Side-chain swaps in a minibinder against a DUF3168 protein

The target, a DUF3168 domain-containing protein from Eubacteriales: MIQASELKKEIVKLLKSKFVYQVYGKEVTEGYKKPSFFVDLRLTSQRDETINIVSKSFHCQIVYFQKKINEADMLHTVETITELLTVRHPRGQKKKLLLRIGERYLPVSNLEQGFTGKNNNIMTMDFDVEFYDFSSEKENVELMRSVSVNERLEE

The starting binder, 91 residues long: SKKQLKKDMKELFKRFMKTLFDVDLDEKFVNSLINKLHKGELEKVFKDVDKFADNYFKDADPKDEVARVYKKMMKESLKRFFKELDKIVKQ

Backbone model:
């Protein structure tokens, strides 16, 4: 099963592949080095489809703290992050938003950008990651022998 | 009821494929696999999964890493998916 810490780590790794900036995983009230990133990742929904099949949705926010106000730099940073999340679809020329983790691609949706701070010197990029996850192989073996998973009884 | 369970499994299969792979499945294919599952024919379901994935990526460049990873993910996740549903059917 994919853990939130693993997903956040892969997002940080993506940013570090293109930027030399400090990346914070924990919110600080003051004292961010600039330029820098902050990455926030939250589980937004979890649904058990069966005991062993779970759908999960995470919301990620990447915050960019710009050192000096520069619109061209802001636009370039947004473009670069968007490109990091963009993969050529394996069946066509269309590009899709996907996040690579290990031997999996996870779908990314609802990518939005915004600006905040007193002088619009803080950029945000928000997106959702939604996927299905499974119990461990050991758990599956045990469950195969002992548990009926959420069977509906209508008759 | 077994009818409602089969219906729920078809809907779950469609959601699974749409969510993970952005694939809209043909209803006849969905029915075929779920019916085979409920007849205890899990090995035939696995063969159909392999065939579906192979056909889905038939024109992909063998050296295309994205296609290779995606195809492997599709096969592995679908076989795991049907293995978990098979446990429910066999109870």
């Amino acid at each position: 099963m994919i853990q939130a810490s693993e997903l956040k780590k892969e997002i940080v790794k993506l940013l570090k592949s293109k930027f030399v900036y400090q990346v914070y995983g924990k919110e600080v009230t003051e004292g961010y080095k600039k330029p820098s990133f902050f990455v926030d990742l939250r589980l937004t929904s979890q649904r058990d489809e069966t005991i062993n099949i779970v759908s999960k949705s995470f919301h990620c926010q990447i915050v960019y703290f710009q050192k000096k106000i520069n619109e061209a730099d802001m636009l370039h940073t947004v473009e670069t992050i968007t490109e990091l999340l963009t993969v050529r679809h394996p069946r066509g020329q269309k590009k899709k938003l996907l996040l690579r983790i290990g031997e999996r691609y996870l779908p990314v949706s609802n990518l939005e950008q915004g600006f905040t701070g007193k002088n619009n010197n803080i950029m945000t990029m928000d997106f959702d990651v939604e996927f299905y996850d499974f119990s461990s192989e050991k758990e599956n073996v045990e469950l195969m022998r002992s548990v009926s998973v959420n069977e509906r009884l209508e008759e | 009821s077994k009818k409602q369970l089969k219906k729920d499994m078809k809907e779950l299969f469609k959601r699974f494929m749409k969510t993970l792979f952005d694939v809209d499945l043909d209803e006849k294919f969905v029915n075929s696999l779920i019916n085979k599952l409920h007849k205890g024919e899990l090995e035939k379901v696995f063969k159909d999964v392999d065939k579906f994935a192979d056909n889905y990526f038939k024109d992909a460049d063998p050296k295309d890493e994205v296609a290779r990873v995606y195809k492997k993910m599709m096969k592995e996740s679908l076989k795991r998916f049907f293995k978990e549903l098979d446990k429910i059917v066999k109870q």

The site lay across the target's strands and loops. Binder helix 1 sat against the target's Glu49 and Glu130 to Phe134, and helix 3 met Pro90 and Arg91. Helix 4 ran from that loop, past the target's Tyr105, to its Asn52 and Ile53. All structures and outcomes here are model predictions, untested by experiment.

Each candidate made two swaps in the working design, the best binder up to that point.

1. E65D shortened a glutamate that grazed the target's Arg100, and V69A trimmed a valine resting on its Arg100 and Tyr105. Predicted binding was much weaker. Asp65 made no lasting contact and Ala69 only brushed Tyr105, so the shorter side chains probably left this patch underfilled.

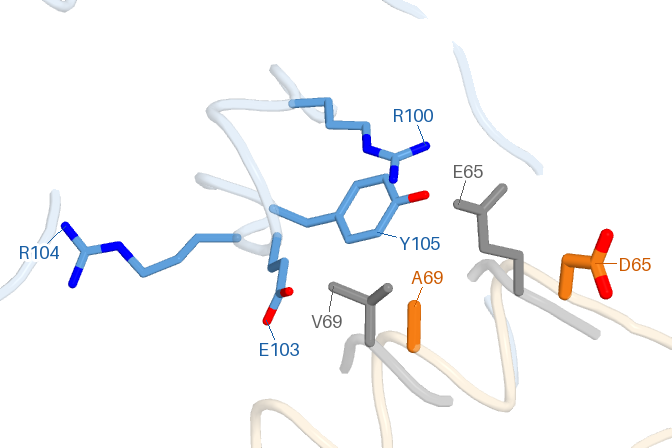
V69A and E65D by the target's Arg100 and Tyr105, with old side chains gray, new ones orange and target residues blue. In every panel, a dashed line is a polar contact in that particular model; some don't hold up in repeat predictions, and the text doesn't count them.

2. F81H replaced a ring lying against the target's Ile53 and Phe134, while K83R changed a lysine with no regular partner. The candidate scored far below the working design. It had no reliable placement on the target; polar histidine may have suited that greasy patch poorly.

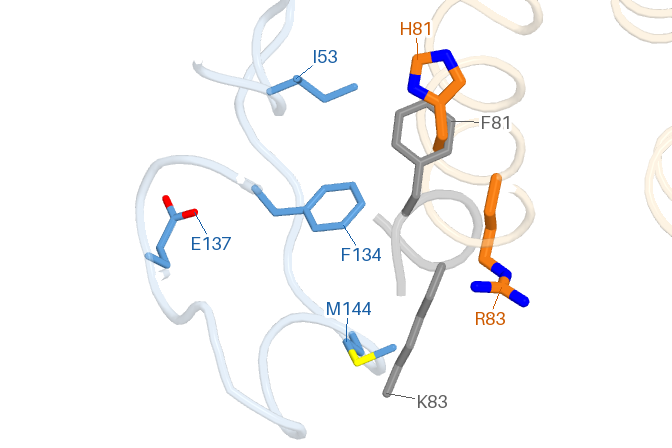
F81H and K83R near the target's Ile53 and Phe134.

3. D64N altered a loop residue without lasting target contact, and A67V enlarged an alanine touching the target's Pro90. Predicted binding hardly moved, and neither swap was kept. Asn64 stayed free and Val67 still met Pro90, suggesting room for a slightly larger nonpolar group.

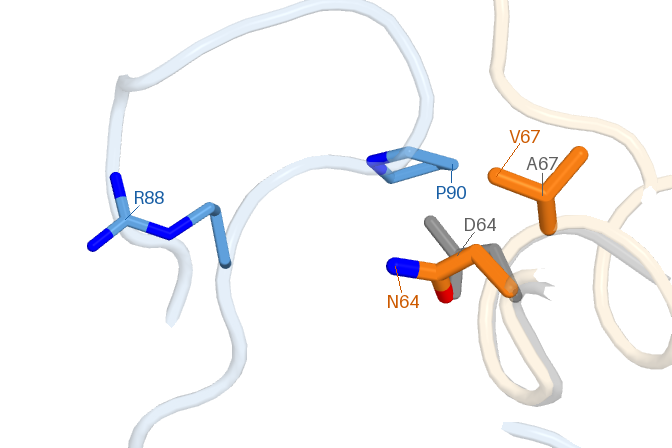
A67V and D64N with the target's Arg88 and Pro90.

4. R15Y removed an arginine salt-bridged to the target's Glu49, and F57D replaced a phenylalanine against its Pro90 and Arg91. The pair was predicted to destabilize the complex severely. No dependable binding arrangement emerged. A charge against proline's nonpolar ring could have been costly, though Tyr15 may have contributed.

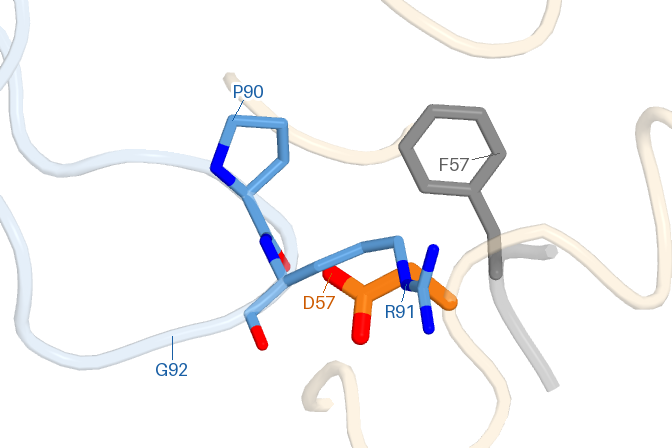
F57D by the target's Pro90 and Arg91, overlaid on the earlier design's pose.

5. D22P changed a loop aspartate paired with the target's Lys96. E84Q neutralized a glutamate that hydrogen-bonded to the target's Asn52 and leaned on Ile53. Predicted binding was far weaker, and the binder's position became uncertain. Losing either charge, or stiffening the loop, might explain it.

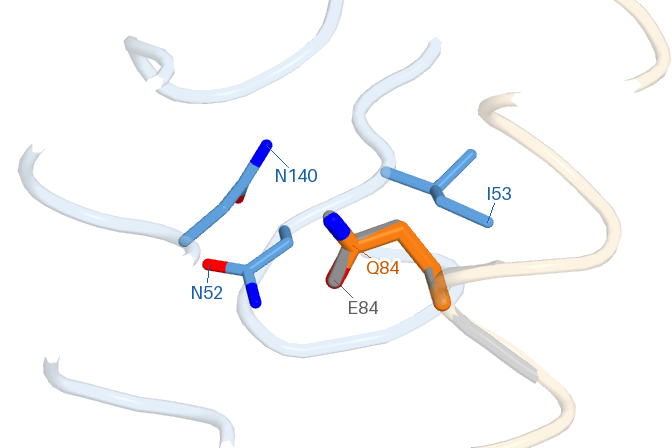
E84Q by the target's Asn52 and Ile53, overlaid on the earlier design's pose.

6. S77R enlarged a serine that skimmed the target's Phe134, and E84P replaced the glutamate bonded to its Asn52. This candidate scored far below the working design, with no trustworthy pose. Proline lacks the backbone NH a helix needs, so it may have distorted helix 4.

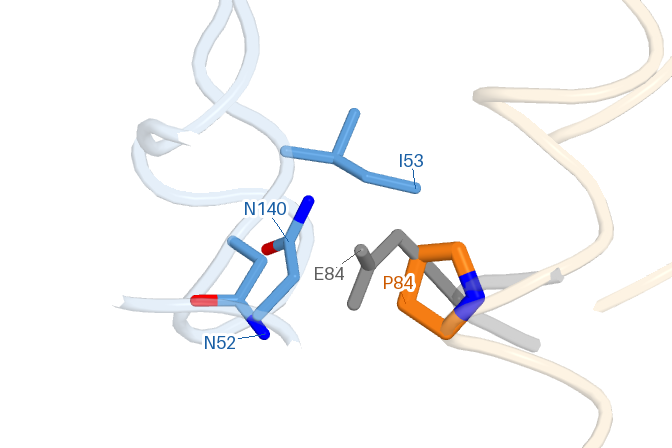
E84P by the target's Asn52 and Ile53, overlaid on the earlier design's pose.

7. S77L changed the same serine. R80Q replaced an arginine that lay on the target's Phe134 and hydrogen-bonded to the Ser135 backbone. Predicted binding stayed about level, so the working design stood. Gln80 kept only the Phe134 contact, while Leu77 reached the target's Arg104, perhaps offsetting the lost bond.

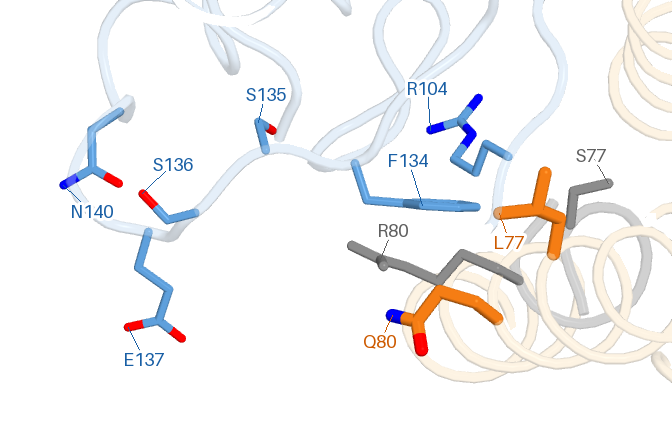
R80Q and S77L with the target's Arg104, Phe134 and Ser135.

8. F81N and E84Q changed the binder's neighbors of the target's Ile53, which also touched Phe134 and Asn52, respectively. Together they were predicted to weaken binding sharply. The model could not place the binder with confidence. Both swaps echoed earlier setbacks, leaving their shares unclear.

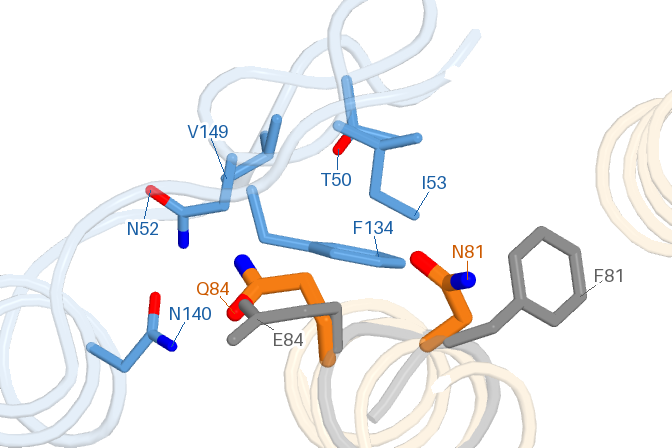
E84Q and F81N by the target's Asn52, Ile53 and Phe134, overlaid on the earlier design's pose.

9. M73E replaced a methionine resting on the target's Arg104 and Tyr105, and S77L again changed the serine near its Phe134. Predicted binding was weaker. Glu73 gained a salt bridge to Arg104 and a hydrogen bond to the Tyr105 backbone, and Leu77 touched Arg104, but the binder's Arg80 lost its bond to the target's Ser135. The new bonds may not have repaid the cost of partly burying a charge.

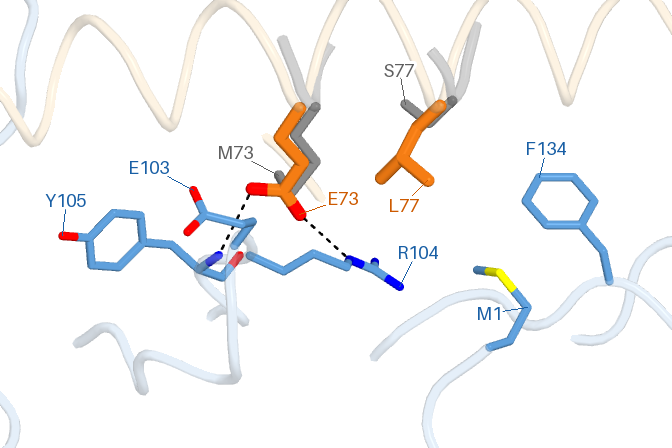
M73E and S77L with the target's Arg104, Tyr105 and Phe134.

10. T19V changed a threonine against the target's Glu130 and Tyr132, and M73Q replaced the methionine on its Arg104 and Tyr105. The swaps were predicted to stabilize the complex, and this became the working design. Val19 kept both contacts with a less polar surface. Gln73 stayed on Arg104 and bonded to the Tyr105 backbone without carrying a charge. Either could have supplied the gain.

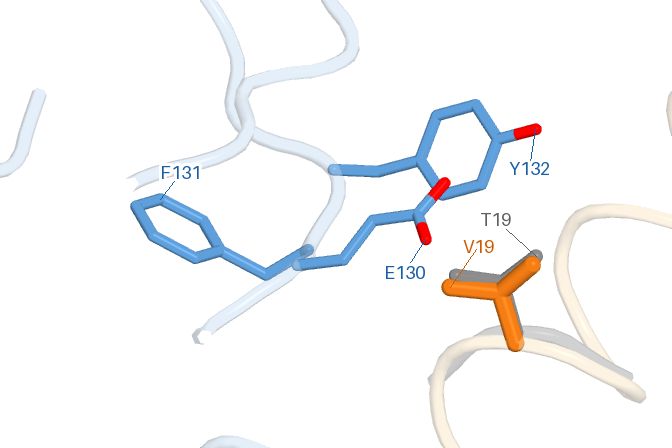
T19V with the target's Glu130, Phe131 and Tyr132.

11. R15F removed the arginine paired with the target's Glu49 and close to its like-charged Arg47. L85E changed a leucine just touching the target's Thr50 and Ile53. Predicted binding fell steeply, and no credible pose remained. A bulky ring at 15 or a charge beside Ile53 may have been responsible.

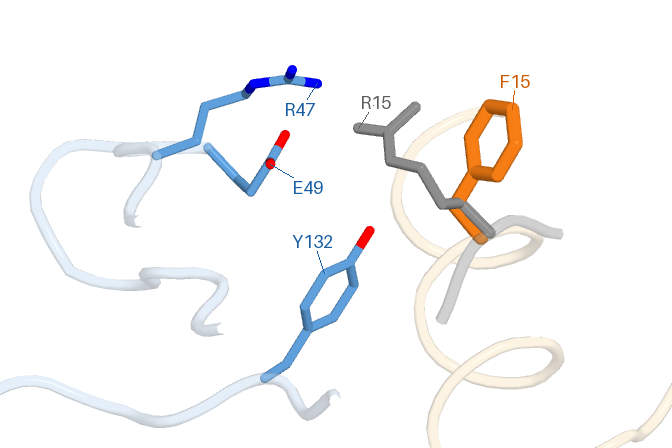
R15F with the target's Arg47, Glu49 and Tyr132.

12. L20I reshaped a leucine against the target's Phe131 and Tyr132, while Y56R replaced a tyrosine lying on its Arg91. The candidate scored below the working design. Ile20 kept its partners and added the target's Pro107. Arg56 made a backbone hydrogen bond to Arg91 but brought two positive charges together, the likelier drawback.

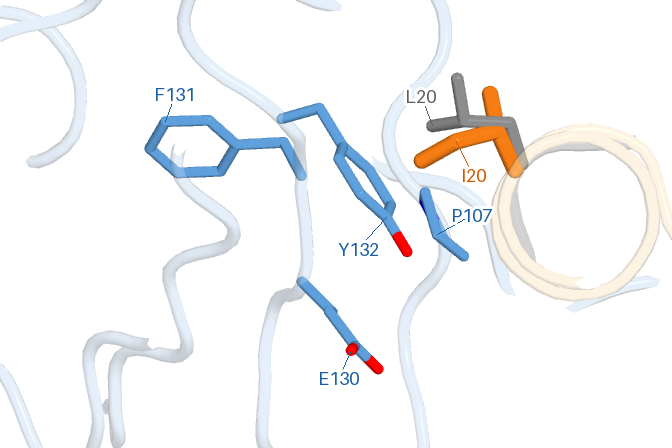
L20I by the target's Pro107, Phe131 and Tyr132, with the old binder overlaid on the new pose.

13. L20F enlarged that leucine, and A67G stripped the methyl group touching the target's Pro90. The predicted complex was greatly destabilized. Phe20 met the target's Phe131 but not Tyr132, and Gly67 scarcely reached Pro90. Poorer fit at both spots, plus glycine's tendency to loosen helices, could account for it.

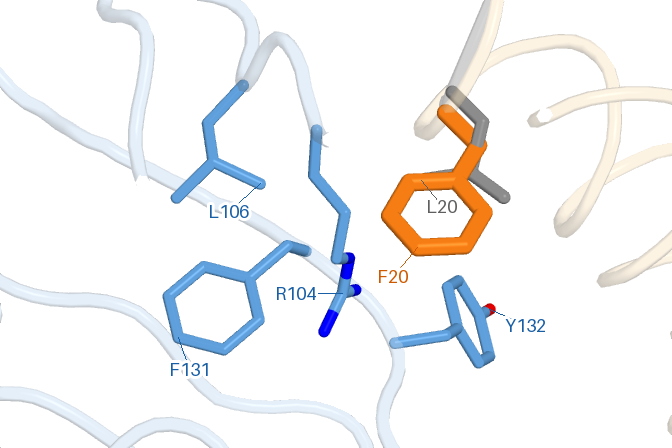
L20F with the target's Phe131 and Tyr132.

14. Q73K replaced the glutamine that touched the target's Arg104 and bonded to its Tyr105 backbone. S77D changed the serine near its Phe134. Predicted binding was much weaker. Asp77 formed a salt bridge with Arg104, but Lys73 lost the backbone bond and probably repelled that arginine. The binder's Glu65 and Val69 also lost hold of the target's Arg100.

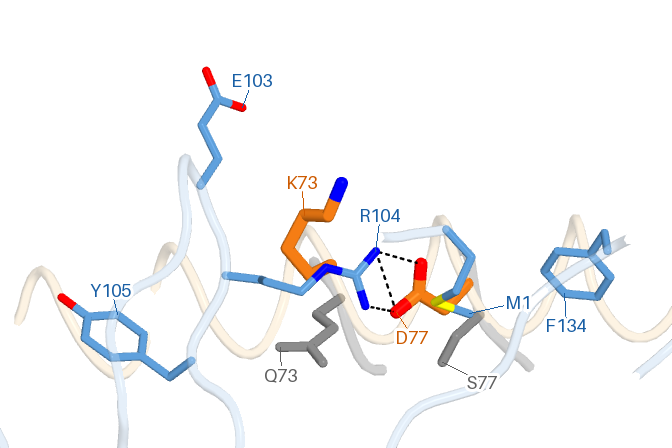
Q73K and S77D with the target's Glu103, Arg104 and Tyr105.

15. V69I extended a valine nestled among the target's Arg100, Glu103 and Tyr105, and R80E reversed the charge of the arginine on its Phe134 and Ser135. The pair was predicted to weaken binding. Ile69 lost Arg100 and Glu80 lost the Ser135 bond, which apparently outweighed a new salt bridge from the binder's Asp64 to the target's Arg88.

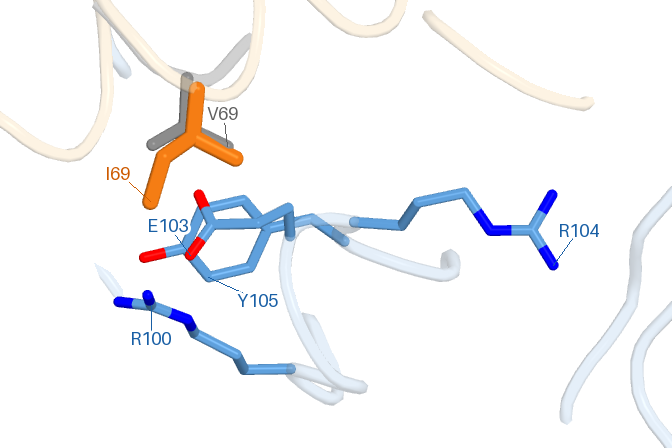
V69I with the target's Arg100, Glu103 and Tyr105.

16. F16M replaced a ring against the target's Tyr132 and Phe134, and L20N changed the leucine on its Phe131 and Tyr132. Predicted binding was stronger, and both swaps entered the working design. Met16 and Asn20 each touched Tyr132, Asn20 also hydrogen-bonded to its backbone, and the binder's Val19 gained the target's Phe131. Satisfying an exposed strand backbone plausibly helped, though neither swap was tested alone.

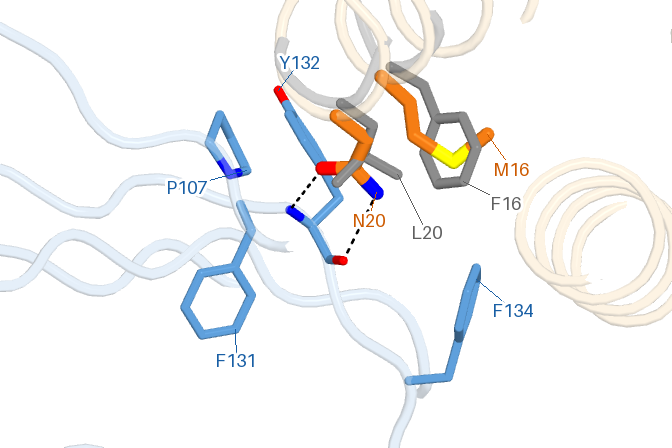
L20N and F16M with the target's Phe131, Tyr132 and Phe134.

17. R15G removed an arginine now bonded to the target's Glu49 and Tyr132, while E84K reversed the charge at its Asn52. The candidate scored far below the working design. Gly15 barely reached Tyr132. Lys84 found a salt bridge with the target's Glu139 but lost the Asn52 bond, and the binder's Arg80 let go of the target's Ser135. Those losses, or a looser helix 1, may have dominated.

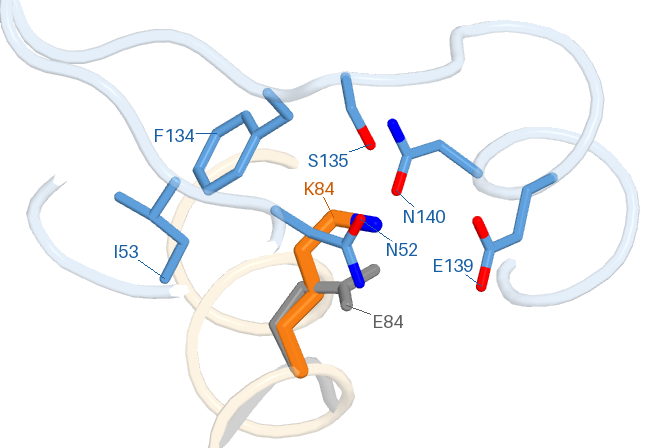
E84K by the target's Asn52, Ile53 and Glu139, with the old binder overlaid on the new pose.

18. R15T shortened the same arginine, and F81A trimmed the ring on the target's Ile53 and Phe134. Predicted binding was essentially unchanged, and the swaps were not kept. Thr15 touched the target's Tyr132, and Ala81 grazed Phe134. The binder's Met9, Leu12 and Met16 gained the target's Thr50, Ile53 and Phe134, respectively, while Val19 and Ala67 lost contacts. This repacking may have compensated; neither Arg15 nor Phe81 appeared indispensable.

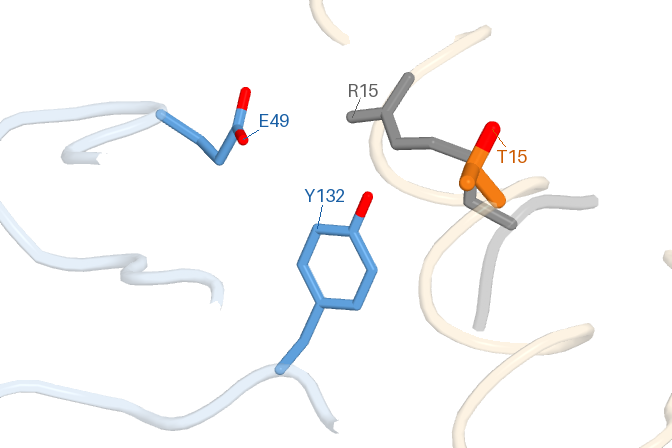
R15T with the target's Glu49 and Tyr132.

The best design was candidate 16, carrying F16M, T19V, L20N and M73Q. Its predicted binding was much stronger than the starting binder's, with a confidently modelled interface.

Its sequence: SKKQLKKDMKELFKRMMKVNFDVDLDEKFVNSLINKLHKGELEKVFKDVDKFADNYFKDADPKDEVARVYKKQMKESLKRFFKELDKIVKQ

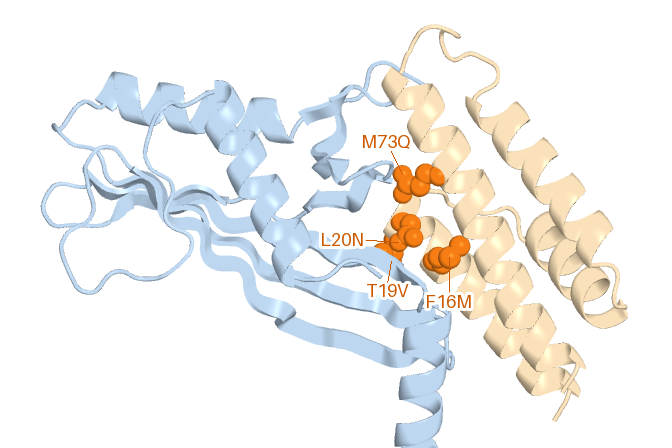
The final complex, with the target pale blue, the binder pale orange and the changed side chains as orange spheres.

For this target, the predictions favored neutral amides that bond to its backbone: the binder's Asn20 to Tyr132 and Gln73 to Tyr105. Around these, they favored nonpolar packing, with the binder's Met16 and Val19 on the target's Tyr132, Val69 on Tyr105, and Phe57 and alanine or valine at 67 on Pro90. The binder's Glu84, bonded to the target's Asn52, looked worth keeping, since every candidate that changed it fared much worse, though always with a second swap.

The predictions leaned against charges at binder position 73, a positive charge facing the target's Arg91, polar groups at position 81, and glycine or proline in the helices. New salt bridges were no guarantee of stronger predicted binding. Because swaps came in pairs, each of these preferences remains an inference.